# A minibinder against Clostridium tetani cobyric acid synthase

The surface covered on the GATase cobBQ-type domain of Clostridium tetani cobyric acid synthase was a stretch of largely hydrophobic strands, edged by loops bearing charged and polar groups. The 63-residue starting binder laid two helices and a short strand across it. All structures and binding outcomes here were computed rather than measured.

Target sequence: PIDIAVIKLPRISNFTDFDALKVEEDVSIRYITSKEDFGKPDLLIVPGSKNTIEDLLALRKCGLEEKIKEYSKTGTIIGICGGYQMLGKTLKDPYKVESEELETQGMGLLNVDTVFEKEKVTTRVKANSEDTEVYGYEIHMGICNYKEGAKPLFNIYDENGKKVNRNDGAINEKGNVMGTYIHGVFDGVEF

Starting binder: GERRVPFMGLEISEEDRERLARALRRALRARREGSPDAEREMRKLLATVIEVERNADRERRRR

In silico complex, binder last:
């Protein structure tokens, strides 16, 4: 069976029990709360967070960040929203909305930088990833800037009904670490 | 009726669960085998996750 592991962030967002999927022979979904729980999953998910910087620092302090970086050498990682931001190079917080620090180093697994802003932005988007078309919502607090060598995941061609041409998400050179702001759900962050 | 299962805070259809499982198996196999399609399959996996979320959210809103 396929072993999917989700990092249990202290301030994880949009999370429920997956009891029905745990009985399926094809897929096993489990949560990682410590280094001892990590194992050798087939897929690692770094989910959204209600406070990206504080949760990143918590992962760093408890040793999970180090395990994630080691796993990234051979494993498969998907980061969603705050999880995507954690996978990048730097996280700048000029308005101190997430931390007292103005800049925090990310995990360095994706060639992107994040600059947090005061307000959450939600837009309805239509996007492409090669031959695949995706419809959803881009939900984020902050702007993701691509570094040299960065490879986008999606090209957004429609934003709230308007024609645009911009990128979302990133994938590393090996093709095993990726992240995105695009959700299928309008209210991905609970109020 | 179609059986529903939880996924990332949403209930998804059994059909969509199977779609997700297939996409995951294809992406992981391509990666393990060093296939030139590995990145393409990973992109398809993420697109499938987003679509499954979207379907579940739309079904929730209808009820």
């Amino acid at each position: 069976p396929i072993d999917i592991a989700v990092i249990k962030l202290p301030r994880i967002s949009n999370f429920t029990d997956f009891d029905a999927l745990k009985v399926e022979e094809d897929v096993s979904i489990r949560y990682i709360t410590s280094k001892e729980d990590f194992g050798k999953p087939d897929l690692l998910i770094v989910p959204g967070s209600k406070n990206t910087i504080e949760d990143l620092l918590a992962l760093r302090k408890c040793g999970l960040e180090e395990k994630i970086k080691e796993y990234s050498k051979t494993g498969t990682i998907i980061g969603i929203c705050g999880g995507y931001q954690m996978l990048g190079k730097t996280l700048k917080d000029p308005y101190k909305v997430e931390s007292e620090e103005l800049e925090t180093q990310g995990m360095g697994l994706l060639n992107v930088d994040t600059v947090f802003e005061k307000e959450k932005v939600t837009t309805r988007v239509k996007a492409n990833s090669e031959d695949t078309e995706v419809y959803g919502y881009e939900i984020h607090m902050g702007i993701c800037n691509y570094k040299e060598g960065a490879k986008p995941l999606f090209n957004i061609y429609d934003e709230n009904g308007k024609k645009v041409n911009r990128n979302d998400g990133a994938i590393n050179e090996k093709g095993n670490v990726m992240g995105t702001y695009i959700h299928g759900v309008f209210d991905g962050v609970e109020f | 009726g179609e059986r529903r299962v939880p996924f990332m805070g949403l209930e998804i259809s059994e059909e969509d669960r199977e779609r997700l499982a297939r996409a995951l198996r294809r992406a992981l196999r391509a990666r393990r085998e060093g296939s030139p399609d590995a990145e393409r399959e990973m992109r398809k996996l993420l697109a499938t996750v987003i679509e499954v979320e979207r379907n579940a959210d739309r079904e929730r809103r209808r009820r």

## The two helices and the acidic edge

The first candidate combined binder edits Arg25Phe, Met42Tyr, Arg43Trp and Glu53Trp. The arginines had formed salt bridges with target Asp26 and Glu130, the methionine had rested on target Thr76 and Met178, and the glutamate had hydrogen-bonded to target Gly184. In silico, this looked like a severe downgrade. No reliable pose emerged; lost polar contacts and added bulk were both plausible causes.

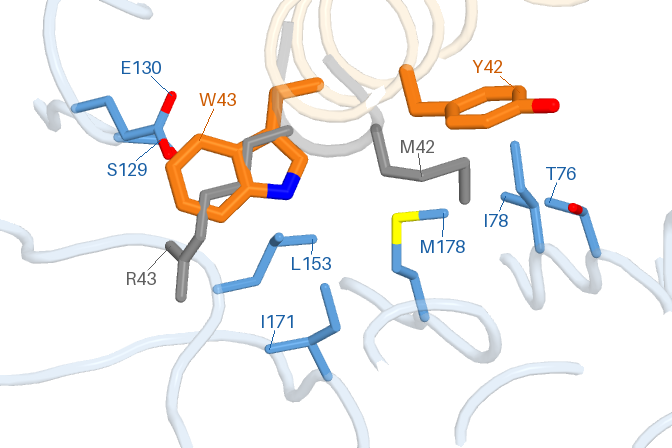
Arg43Trp and Met42Tyr near target Thr76, Glu130 and Met178, with old side chains gray, new ones orange and target residues blue. In every panel, a dashed line is a polar contact in that particular model; the text goes by what most predictions agree on, which may be fewer bonds.

Arg17Gln replaced an arginine paired with target Glu24. The prediction was affinity-neutral, and the starting design stayed. In a shifted pose, the glutamine lay against target Leu21 and Glu24, suggesting that the salt bridge was dispensable.

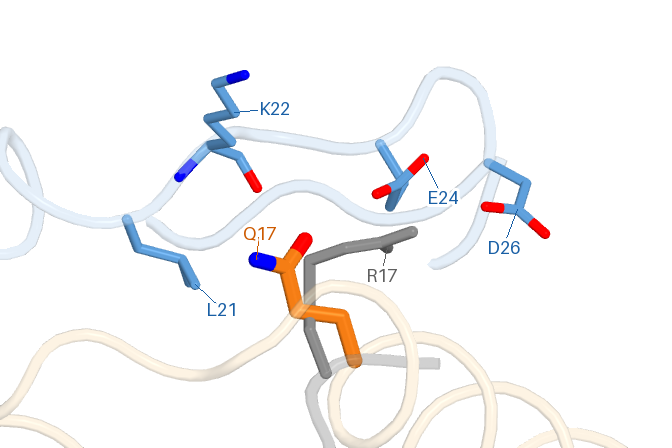
Arg17Gln beside target Leu21 and Glu24.

Glu18Gln changed a first-helix residue with no consistent target contact. The computed outcome was a gain, making this the current lead. The glutamine only grazed target Asp26 and Val27, but the pose moved, bringing binder Phe7 onto target Ile29 and binder Met8 onto target Ile45. Removing negative charge near an acidic loop may have helped.

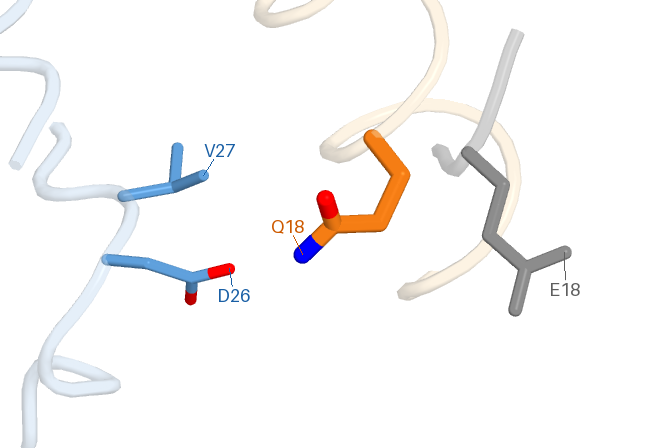
Glu18Gln beside target Asp26 and Val27.

Arg31Leu removed a first-helix arginine that hydrogen-bonded to target Thr76 and the backbone of target Thr74. Predicted binding seemed far weaker than for the current lead. The leucine touched target Thr76 and Asn176 in a shifted pose, but could not supply the hydrogen bonds that had probably anchored the helix.

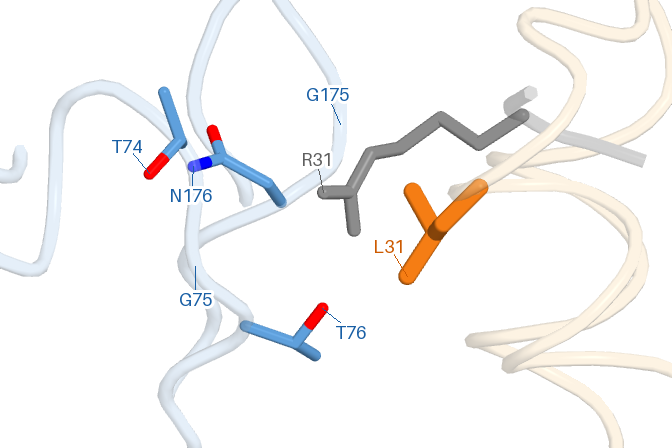
Arg31Leu near target Thr74, Thr76 and Asn176.

## The second helix and the target strands

Ala47Val enlarged a residue that scarcely reached target Thr132 and Val134. The modelled consequence for complex formation was a slight gain, and the edit was kept. Valine met both residues and target Phe154, apparently filling a small hydrophobic gap.

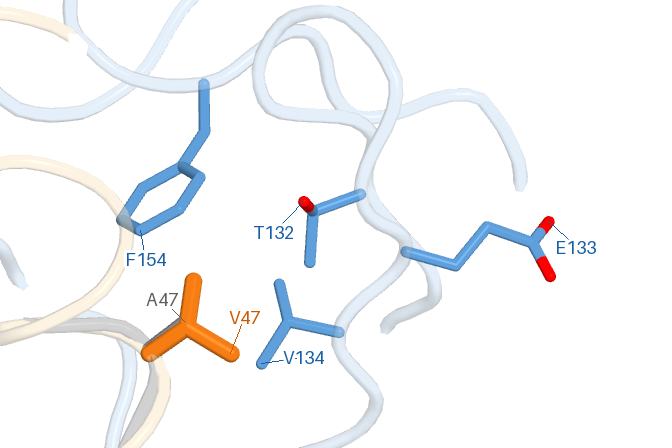
Ala47Val among target Thr132, Val134 and Phe154.

Next came Arg3Tyr, Met42Asn, Arg43Tyr and Leu46Ser. Binder Arg3 had brushed target Lys22, and binder Arg43 had hydrogen-bonded to target Ser129. The methionine and leucine had both covered target Met178, the leucine also reaching target Ile78 and Phe154. Predicted binding worsened sharply. The pose shifted, binder Tyr3 reached target His183, and the serine made only glancing contacts. Putting polar groups on a hydrophobic patch was a likely cost, though no edit was isolated.

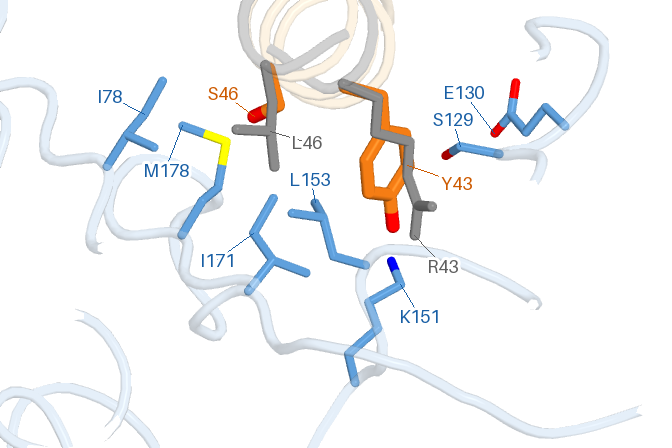
Arg43Tyr and Leu46Ser near target Ile78, Leu153 and Met178.

Lys44Asp reversed the charge of a residue grazing target Thr132. In silico it looked like a wash and was not retained. Although the pose moved, the aspartate remained just as peripheral, so charge here seemed unimportant.

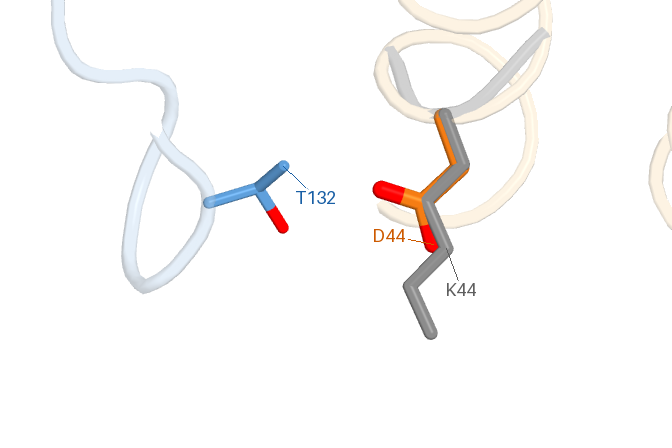
Lys44Asp beside target Thr132.

Another candidate joined Arg17Leu, Arg43Ile, Lys44Asp and Glu53Gln. Binder Arg17 had hydrogen-bonded to the target backbone at Val27, binder Arg43 at Pro152 and Leu153, and binder Glu53 at Gly184; the lysine had skimmed target Thr132. The set was predicted to enhance affinity and became the current lead. The leucine lay on target Glu24, Val27 and Ile29, and the isoleucine on target Ser129 and Leu153. The aspartate hydrogen-bonded to target Thr132, while the glutamine preserved the backbone bond. Aliphatic side chains may have suited these hydrophobic strands, but the credit belonged to the set.

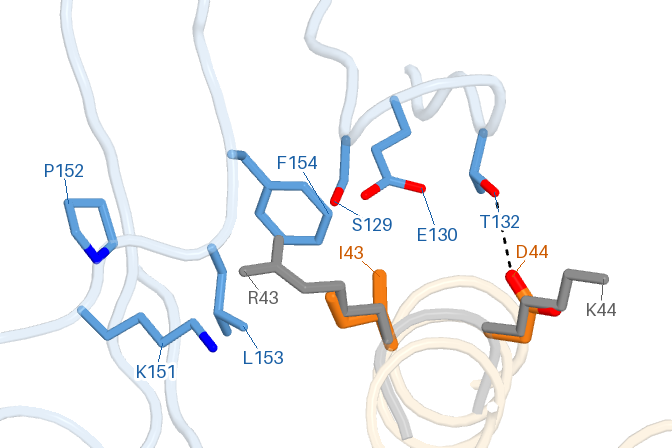
Arg43Ile and Lys44Asp near target Ser129, Thr132 and Leu153.

## The polar rims

Glu14Lys altered a first-helix glutamate sitting close to the like-charged target Glu24. Against the current lead, the computed outcome was a wash, and the edit was dropped. The lysine formed a salt bridge with target Glu25, perhaps too exposed to water to add much.

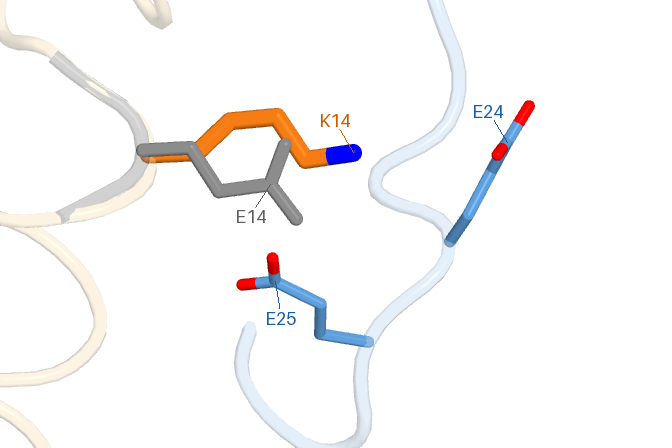
Glu14Lys beside target Glu24 and Glu25.

Ile43Gln, Asp44Lys, Gln53Glu and Arg62Ala came together. The first three positions had contacted target Leu153, Thr132 and Gly184, respectively; the last had no steady partner. Modelled binding seemed weaker than for the current lead. The glutamine hydrogen-bonded to target Ser129, the lysine lost the bond to target Thr132, and the glutamate retained the backbone bond. These contacts did not single out a cause.

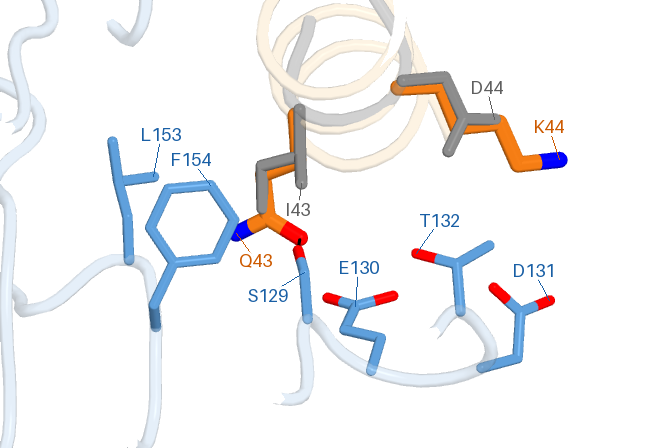
Ile43Gln and Asp44Lys near target Ser129, Asp131 and Thr132.

The following candidate carried Glu15Arg and Asp37Glu, both off the interface, with Ile43Arg and Asp44Lys, which replaced residues touching target Leu153 and Thr132. No real difference in complex formation was predicted, so the current lead stood. Binder Arg43 recovered its hydrogen bonds and paired with target Glu130, suggesting that a polar network could serve about as well as isoleucine's packing.

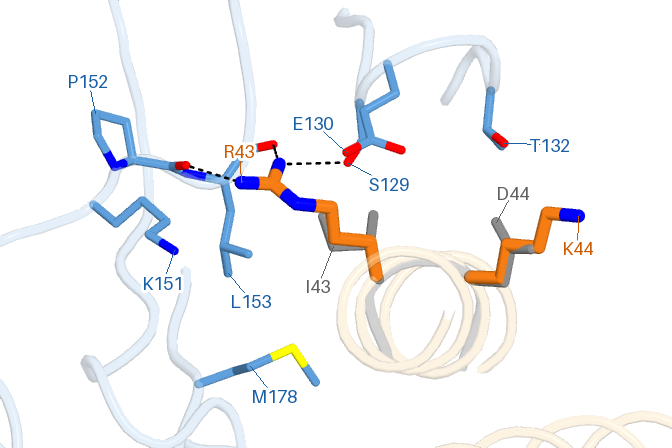
Ile43Arg and Asp44Lys near target Glu130, Thr132 and Leu153.

## The helix faces and the amino-terminal strands

Glu11Tyr, Leu24Trp, Arg25His and Glu39Asp were tried jointly. Binder Glu11 had no regular partner, while the leucine nestled against target Ile2, Ile4, Asp42 and Leu43. Binder Arg25 and Glu39 had paired with target Asp26 and Lys151. In silico, this looked like a major downgrade. The tryptophan lost target Ile4 and Leu43 and the histidine lost the salt bridge, although the aspartate kept its pairing and the tyrosine found target Phe18. A poorly fitting tryptophan was one possible explanation.

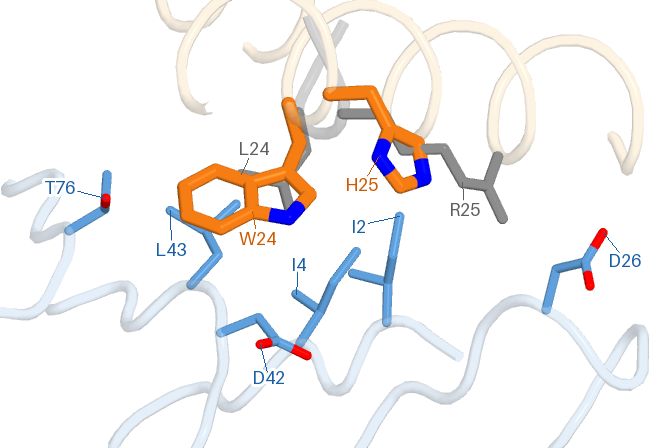
Leu24Trp and Arg25His near target Ile2, Ile4 and Asp26.

Gln53Glu alone restored charge to a residue hydrogen-bonded to the backbone of target Gly184. It was modelled as affinity-neutral and set aside. The glutamate kept that bond and touched target Val185; either side chain apparently sufficed.

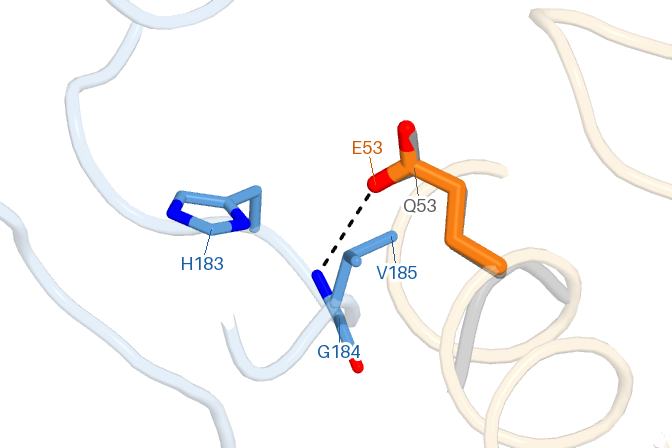
Gln53Glu beside target Gly184 and Val185.

Pro6Tyr, Met8Ile, Leu28Gln and Asp57Tyr followed. The proline had made only light contacts, whereas the methionine had reached target Ile45, Pro47 and Ile80. The leucine had rested on target Asp42, and the aspartate on target Val185. The predicted outcome was a loss relative to the current lead. The tyrosines met target Phe18 and Phe186, respectively, and the glutamine hydrogen-bonded to target Asp42, but the isoleucine moved to target Val6 and Phe15. Vacating the methionine's site may have contributed.

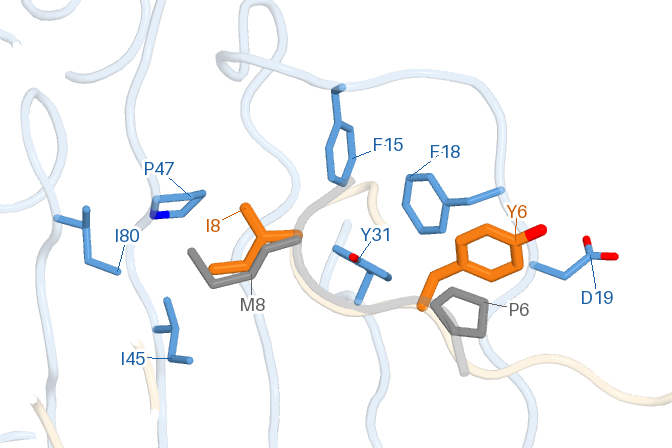
Met8Ile and Pro6Tyr near target Phe15, Phe18 and Ile45.

Arg40His changed a second-helix residue without a lasting target contact. Computed binding seemed level with the current lead, which was retained. The histidine hydrogen-bonded to target Asp131 and Thr132, possibly just replacing bonds to water.

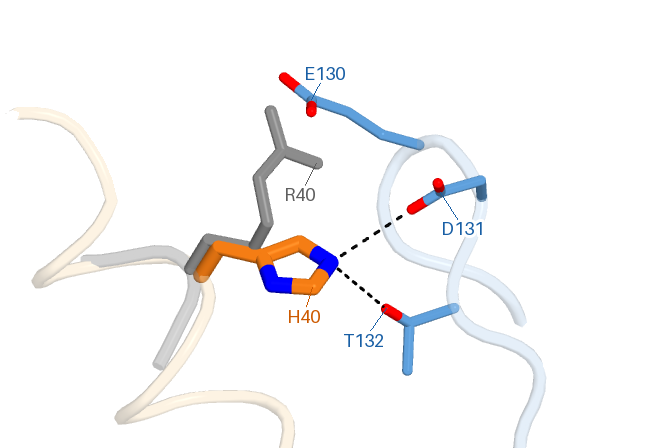
Arg40His beside target Asp131 and Thr132.

Leu17Phe put a ring where leucine had contacted target Glu24, Val27 and Ile29. Predicted binding worsened. The phenylalanine kept the two hydrophobic partners but lost target Glu24, perhaps because its flat, larger side chain fitted less well.

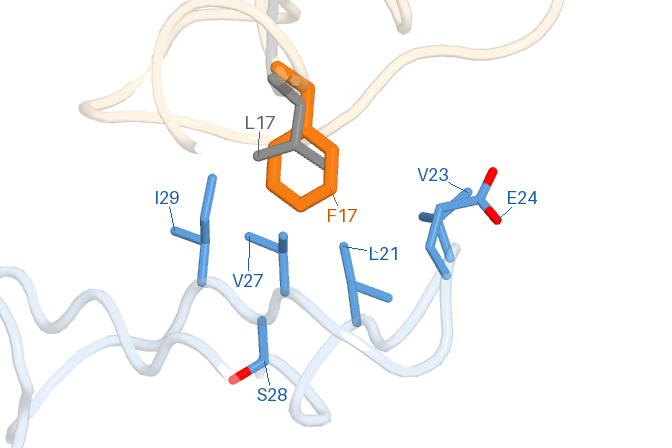
Leu17Phe near target Glu24, Val27 and Ile29.

## The whole interface

The best design carried Arg17Leu, Glu18Gln, Arg43Ile, Lys44Asp, Ala47Val and Glu53Gln, and was predicted to bind far better than the start.

Final binder: GERRVPFMGLEISEEDLQRLARALRRALRARREGSPDAEREMIDLLVTVIEVQRNADRERRRR

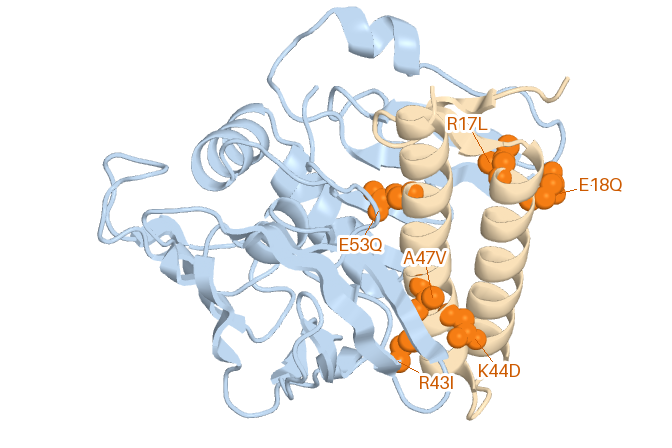
The final complex, with the target pale blue, the binder pale orange and side chains that differ from the start as orange spheres.

The predictions favored a largely aliphatic face against the target strands: binder Met8 on target Ile45 and Ile80, binder Leu17 on target Val27 and Ile29, binder Leu24 on target Ile2 and Ile4, and binder Met42, Leu46 and Val47 across the patch around target Phe154 and Met178. Single edits supported valine over alanine at binder position 47, slightly, and leucine over phenylalanine at 17. The rest was inferred from contacts and grouped edits.

Around that face, the models preferred a hydrogen-bonding arginine at binder position 31 and neutral glutamine over glutamate at 18. Binder position 53 accepted glutamine or glutamate, and 43 appeared to accept isoleucine or arginine. Extra polar contacts from binder positions 14 and 40 brought no predicted benefit. The changes to avoid, by these predictions, were stripping binder Arg31 of its hydrogen bonds, and combinations that put bulky aromatics or small polar residues into the hydrophobic centre.